# Shaping a nanobody interface against a DUF1871 protein

The target is a DUF1871 domain-containing protein from Xanthomonadaceae.

Target sequence: MKDRRDYEKSLEIIGAMIRAWDPYDLIAGGAPANEFDDQVARITAKVPSFYGIDEIAQTISDVFSASFGPGTLAPVDCFRPAQEIFMELRRAKLLPAA

Starting nanobody, numbered sequentially along the chain: EVQLLESGGGEVQPGGSLRLSCAASGFISIFDLLSWYRQAPGKQREWVSTIVGEGYTSYAESVKGRFTISRDNAKNTLYLQMSSLRAEDTAVYYCATRRSSILVPSPDRPVYWGQGTLVTVKP

Predicted starting complex, target first:
Amino acid sequence: MKDRRDYEKSLEIIGAMIRAWDPYDLIAGGAPANEFDDQVARITAKVPSFYGIDEIAQTISDVFSASFGPGTLAPVDCFRPAQEIFMELRRAKLLPAA
Amino acid sequence: EVQLLESGGGEVQPGGSLRLSCAASGFISIFDLLSWYRQAPGKQREWVSTIVGEGYTSYAESVKGRFTISRDNAKNTLYLQMSSLRAEDTAVYYCATRRSSILVPSPDRPVYWGQGTLVTVKP
Repeated sequence: MKDRRDYEKSLEIIGAMIRAWDPYDLIAGGAPANEFDDQVARITAKVPSFYGIDEIAQTISDVFSASFGPGTLAPVDCFRPAQEIFMELRRAKLLPAA
Repeated sequence: EVQLLESGGGEVQPGGSLRLSCAASGFISIFDLLSWYRQAPGKQREWVSTIVGEGYTSYAESVKGRFTISRDNAKNTLYLQMSSLRAEDTAVYYCATRRSSILVPSPDRPVYWGQGTLVTVKP
């Protein structure tokens, strides 16, 4: 992630995917759309380390487990949103170089 | 199956405090969403607050800073501590729970509702 524009684009992509995933149905249950903004920002900060889907899944797990408690959201539970984020960041050429 | 029963509602002066309780029968995991909703006369039911996990809490903007959601796992009970009450807080308050996707892999997760408890804040 080389500049502010890349960061903002990544934030938008990751935010959209995380809100659509809506872990624990918080937004569906009535929480506001910005409920996960802090988690989205923390995940977006890790984009320079996103060499594969496994790294993304681990990052989502770490960030959300910090919010919900240790071990409450394992990397395997985060694989679907991680895959979607990987594909969209790749399309937008925002992933780190191999 | 979960059954929920609210209590603690009543009449209070503006600026006053009440604590609502919601006793659950049946299994409640720390991963299940426990929520409070309210419905004022003539209005749609609105979300008030949710607690999940080891104390992750979220609040509607209209109650933030005045209401505190909490749970006691040993008593299988959800609480809503309300302070600085206003006339606009007058409503029937409902507790609700939704099974976590981690514990219920089926896409058909039911929402369980309590019967409600009335809170009246005098004008």

All structures and outcomes here are computed rather than measured, so every statement about binding is a prediction.

## CDR2 and CDR3 side chains

Trial 1 makes Y56R+I102V, and the predicted effect is negative. In the starting design, our reference, binder Tyr56 lies against target Leu26, Glu35, Ser67 and Phe68 and hydrogen bonds to Glu35, while binder Ile102 meets target Tyr24 and Leu73. The variant cannot be placed reliably, and either mutation could be responsible.

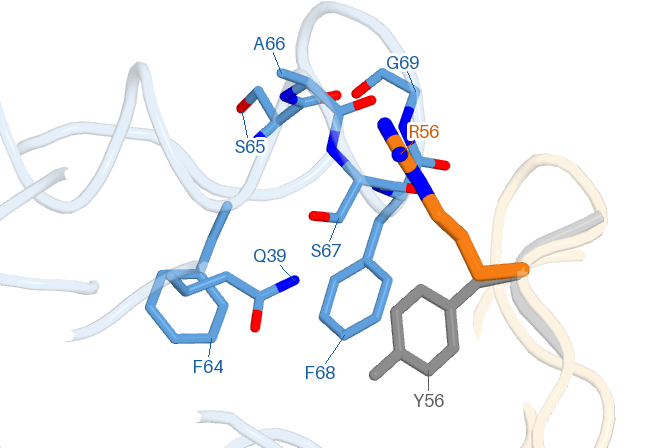
Y56R is overlaid on the reference pose near target Gln39, Ser67 and Phe68, with the old side chain gray, the new one orange and target residues blue. These views use one predicted model apiece and draw its polar contacts as dashes; only those that persist from model to model count as bonds in the text.

With V52I in trial 2, the modelled interface is essentially unchanged. Isoleucine keeps valine's contacts with target Tyr24 and Phe68 and also reaches Leu26, while binder Ser101 and Ile102 pick up target Pro23. The extra contacts bring no clear benefit, so the reference stays.

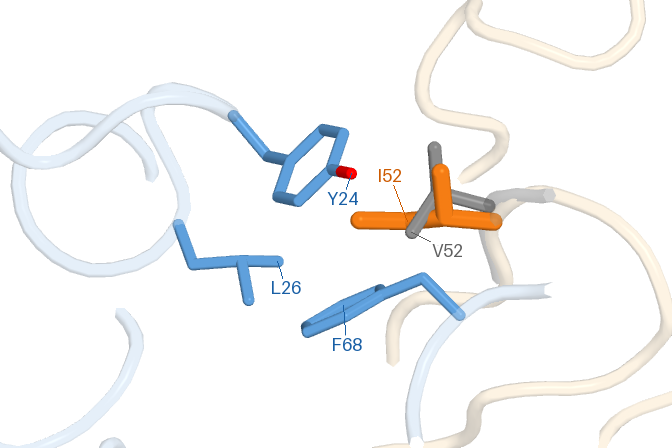
V52I is shown beside target Tyr24, Leu26 and Phe68.

Trial 3 introduces T50Q+S58R, and the modelled interface deteriorates. Binder Thr50 only grazes target Leu26, and binder Ser58 hydrogen bonds to target Glu35. The longer replacements may crowd this area, though there is no dependable pose to confirm it.

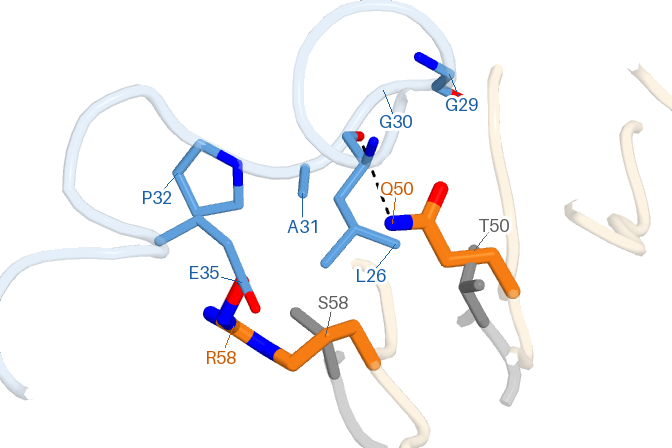
T50Q+S58R appears with target Leu26, Pro32 and Glu35.

For R98T, trial 4, the predicted effect is negative. Binder Arg98 only brushes target Asp25, Ala28 and Gly29, yet with threonine the pose becomes uncertain. A positive charge near the aspartate may matter more than such light contact suggests.

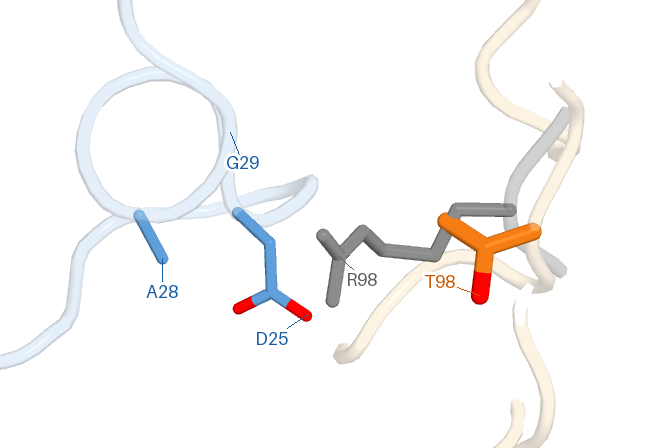
R98T is drawn near target Asp25, Ala28 and Gly29.

Trial 5 pairs Y56N+I102K, and the modelled interface deteriorates, leaving no convincing pose. Asparagine lacks the ring that binder Tyr56 lays against target Phe68, and lysine brings a charge toward target Tyr24 and Leu73. Either could spoil the packing.

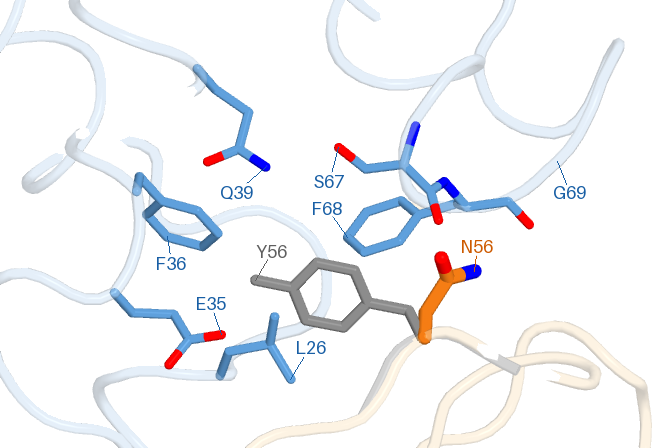
Y56N is overlaid on the reference pose near target Leu26, Glu35 and Phe68.

## Around target Tyr24, Asp25 and Phe68

Trial 6 makes L33R in CDR1, with a positive predicted effect. Leucine rests on target Tyr24 and Leu26, whereas arginine keeps Leu26 and hydrogen bonds to the Asp25 backbone. That polar anchor plausibly outweighs the accompanying loss of binder Arg109's salt bridge to Asp25. This design becomes the reference.

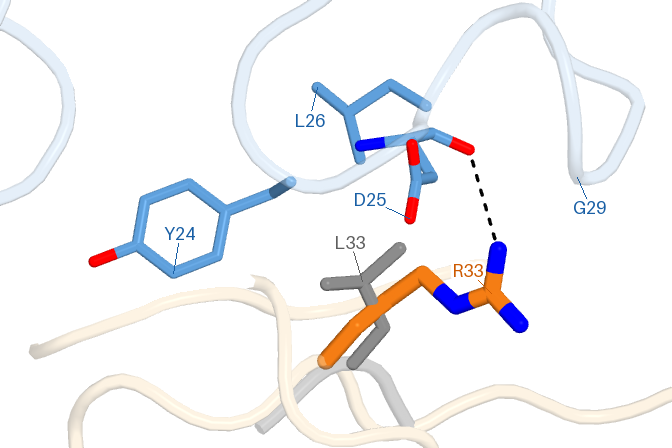
L33R is shown with target Tyr24, Asp25, Leu26 and Gly29.

Under Y56K in trial 7, the modelled interface deteriorates sharply, and no reliable pose emerges. Lysine could in principle pair with target Glu35, but charge apparently cannot replace tyrosine's combination of a broad ring and a hydrogen-bonding hydroxyl.

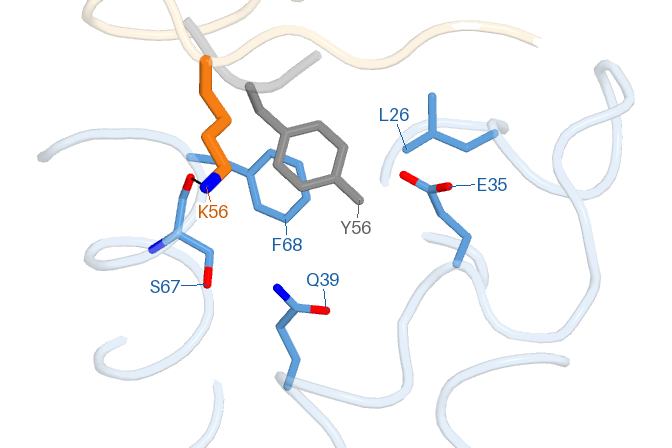
Y56K appears beside target Glu35, Ser67 and Phe68.

Trial 8 combines V52I+S100N, and the modelled interface improves. Binder Val52 here touches only target Tyr24, while isoleucine spans Tyr24, Leu26 and Phe68. Binder Asn100 merely skims Tyr24, where serine packs against it, and binder Arg33 trades Leu26 for Gly29 and a salt bridge to Asp25. Fuller hydrophobic packing may help, but V52I alone was neutral earlier, so neither mutation can claim the credit. Both enter the reference.

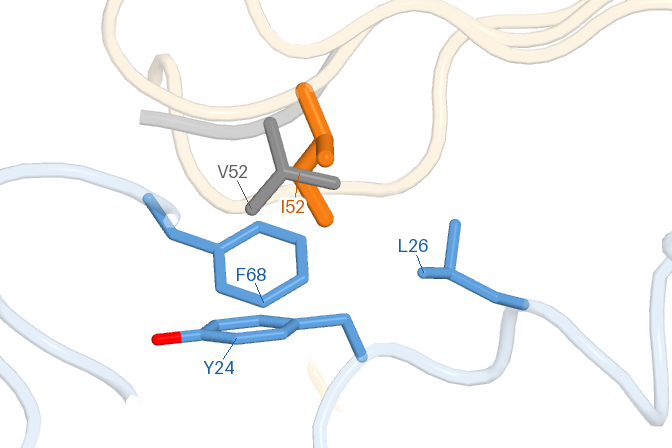
V52I is drawn among target Tyr24, Leu26 and Phe68.

In trial 9, R33L+L34V has a strongly negative predicted effect. Binder Leu33 returns to target Tyr24 and Leu26, giving up arginine's polar bonds to Asp25. Binder position 34 has no persistent target contact either way. The reversion is the likelier cause, given trial 6, though valine may contribute.

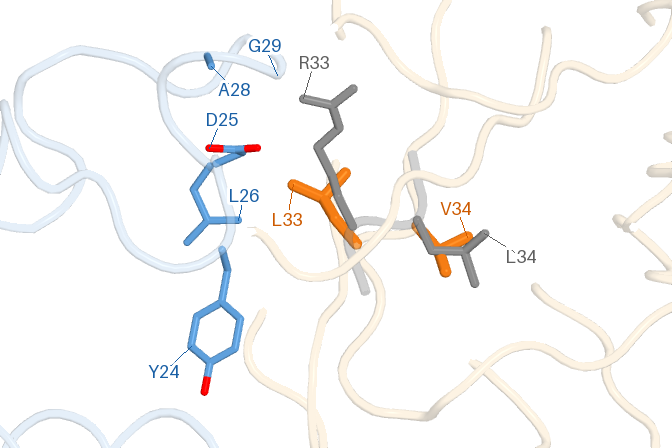
R33L+L34V is shown near target Tyr24, Asp25 and Leu26.

Trial 10 tests E54F, and the predicted effect is negative. Phenylalanine preserves the backbone hydrogen bond to target Phe68 and the contact with Gly69, and adds Thr72. However, binder Arg33 loses its salt bridge to target Asp25 and binder Ile52 loses Phe68, suggesting that the ring is accommodated at a cost elsewhere.

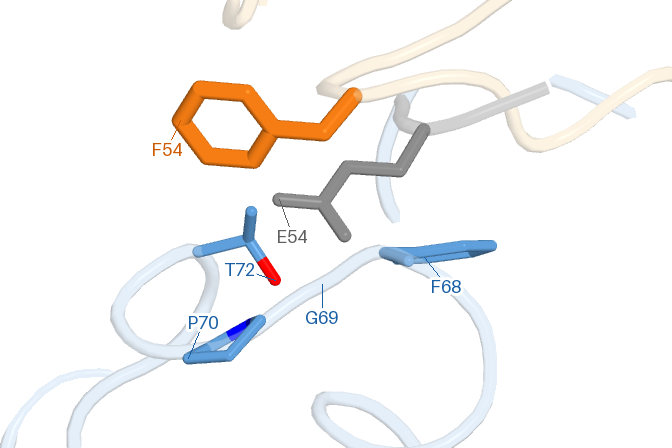
E54F appears with target Phe68, Gly69, Pro70 and Thr72.

With R33Y+R98Q in trial 11, the modelled interface deteriorates badly. Both binder arginines form salt bridges to target Asp25 in the reference, and both replacements are neutral. Lost charge pairing is a reasonable explanation, although the variant has no trustworthy pose.

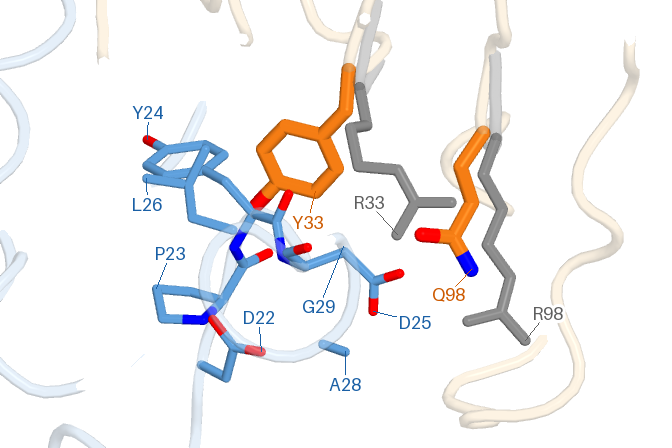
R33Y+R98Q is overlaid on the reference pose near target Tyr24, Asp25 and Gly29.

The predicted effect of trial 12, R33K+R109P, is strongly negative, and the pose is unresolved. Lysine keeps the charge but lacks arginine's flat array of hydrogen-bond donors. Proline removes binder Arg109, which again pairs with target Asp25 in this reference, and may distort CDR3. These effects cannot be separated.

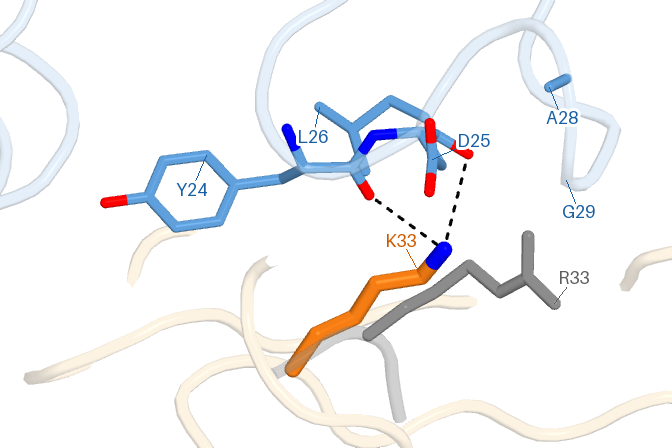
R33K is drawn beside target Tyr24, Asp25 and Gly29.

## The CDR1 periphery and the target loop after Phe68

Trial 13 makes I28L, and the modelled interface improves. Neither side chain holds a lasting contact with the target. Elsewhere, binder Tyr37 gains packing against target Gly29, and binder Arg33 loses its salt bridge to target Asp25 while keeping the backbone hydrogen bond. The contacts do not clearly explain the gain. Leu28 joins the reference.

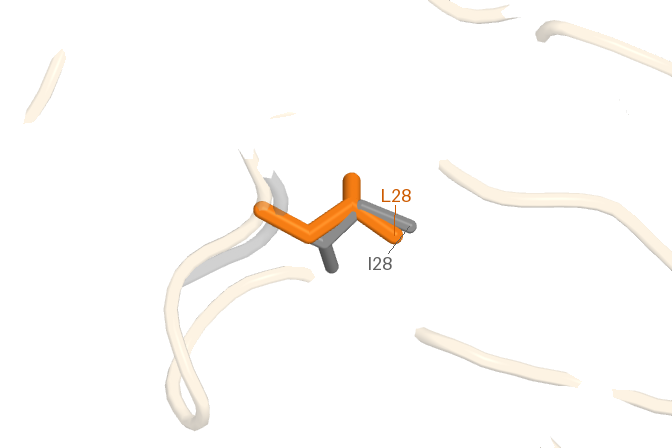
I28L is shown with no target residue close enough to draw.

Trial 14, E54M+R109G, gives a large negative predicted effect. Methionine could still make a backbone hydrogen bond to target Phe68, but glycine removes a salt bridge to target Asp25 and may loosen CDR3. With two mutations and no credible pose, the cause stays open.

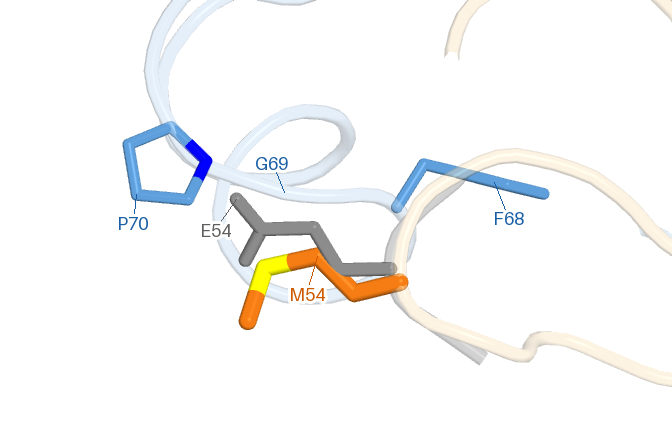
E54M appears near target Phe68, Gly69 and Pro70.

The modelled interface deteriorates with R33V+E54G in trial 15. Binder Val33 touches target Tyr24 instead of bonding to Asp25, and binder Gly54 loses the hydrogen bond to target Phe68, perhaps through added flexibility. Binder Phe31 also comes away from target Tyr24, Phe68 and Gly69. New packing elsewhere apparently does not compensate.

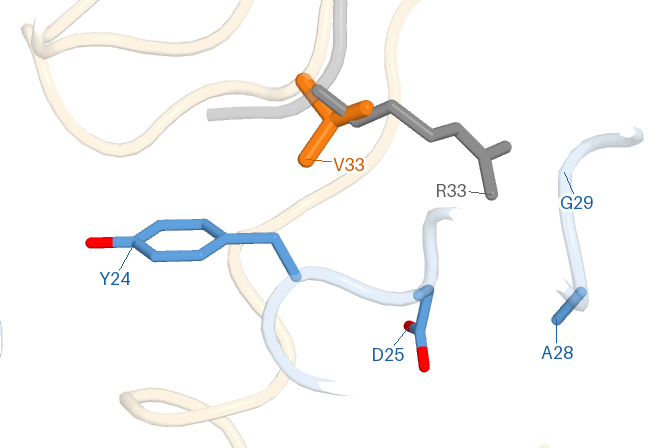
R33V is shown with target Tyr24, Asp25, Ala28 and Gly29.

Trial 16 makes I102L, and the predicted effect is strongly negative. Binder Ile102 now sits against target Thr72, Leu73 and Asp77, whereas the leucine variant cannot be positioned with confidence. The two side chains have the same size, so the position of the branch probably matters.

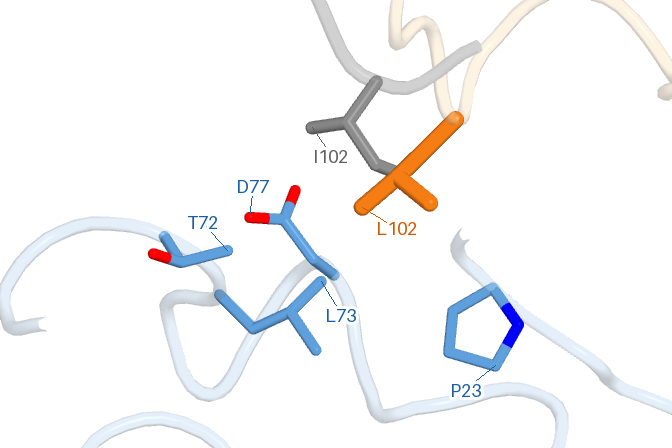
I102L is drawn beside target Pro23, Thr72, Leu73 and Asp77.

With I52V+I102L in trial 17, the modelled interface deteriorates markedly. Binder Val52 loses target Leu26, and binder Leu102 retains only target Asp77. Binder Phe31 again leaves target Tyr24, Phe68 and Gly69. Since I102L is damaging alone, valine's share is unclear.

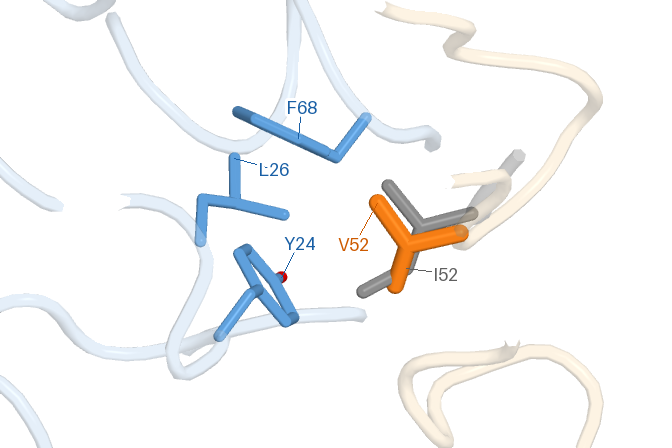
I52V appears among target Tyr24, Leu26 and Phe68.

Trial 18 introduces E54P, with a strongly negative predicted effect. Proline still touches target Gly69, but the hydrogen bond to Phe68 disappears, consistent with its constrained backbone and missing amide hydrogen. Binder Phe31 loses the same contacts as in trial 17, and gains at target Pro23 and Leu26 do not rescue the design.

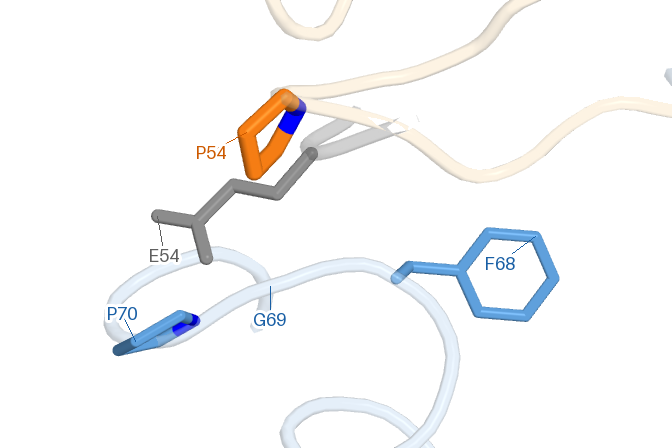
E54P is shown near target Phe68, Gly69 and Pro70.

## The interface as a whole

The best design is the reference from trial 13, carrying I28L+L33R+V52I+S100N. Its modelled interface improves greatly on the start and is predicted with confidence.

Final sequence: EVQLLESGGGEVQPGGSLRLSCAASGFLSIFDRLSWYRQAPGKQREWVSTIIGEGYTSYAESVKGRFTISRDNAKNTLYLQMSSLRAEDTAVYYCATRRNSILVPSPDRPVYWGQGTLVTVKP

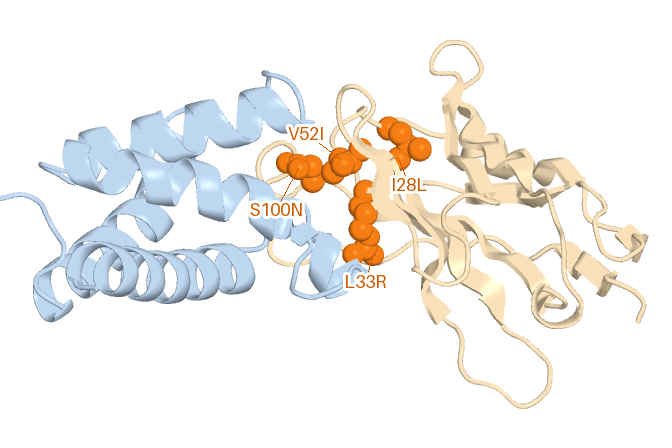
The final complex has the target in pale blue and the binder in pale orange, with side chains that differ from the start as orange spheres.

Around target Asp25, the predictions favor binder arginines: Arg33 hydrogen bonding to its backbone, and Arg98 and Arg109 pairing with its side chain. Over target Tyr24, Leu26 and Phe68 they favor hydrophobic packing from binder Ile52, with Phe31 covering Tyr24 and the stretch from Phe68 to Thr72. At binder position 102, beta-branched isoleucine suits target Thr72, Leu73 and Asp77.

The favored model also keeps binder Tyr56 and Ser58 hydrogen bonded to target Glu35, and the binder Glu54 backbone bonded to target Phe68. Framework Tyr37 and Trp47, never varied, cover target Gly29 through Pro32, while binder Leu28 seems to help indirectly.

The predictions argue against removing those arginines, trading the ring at binder position 56 for a charge, placing proline or phenylalanine at 54, or treating leucine as equivalent to isoleucine at 102.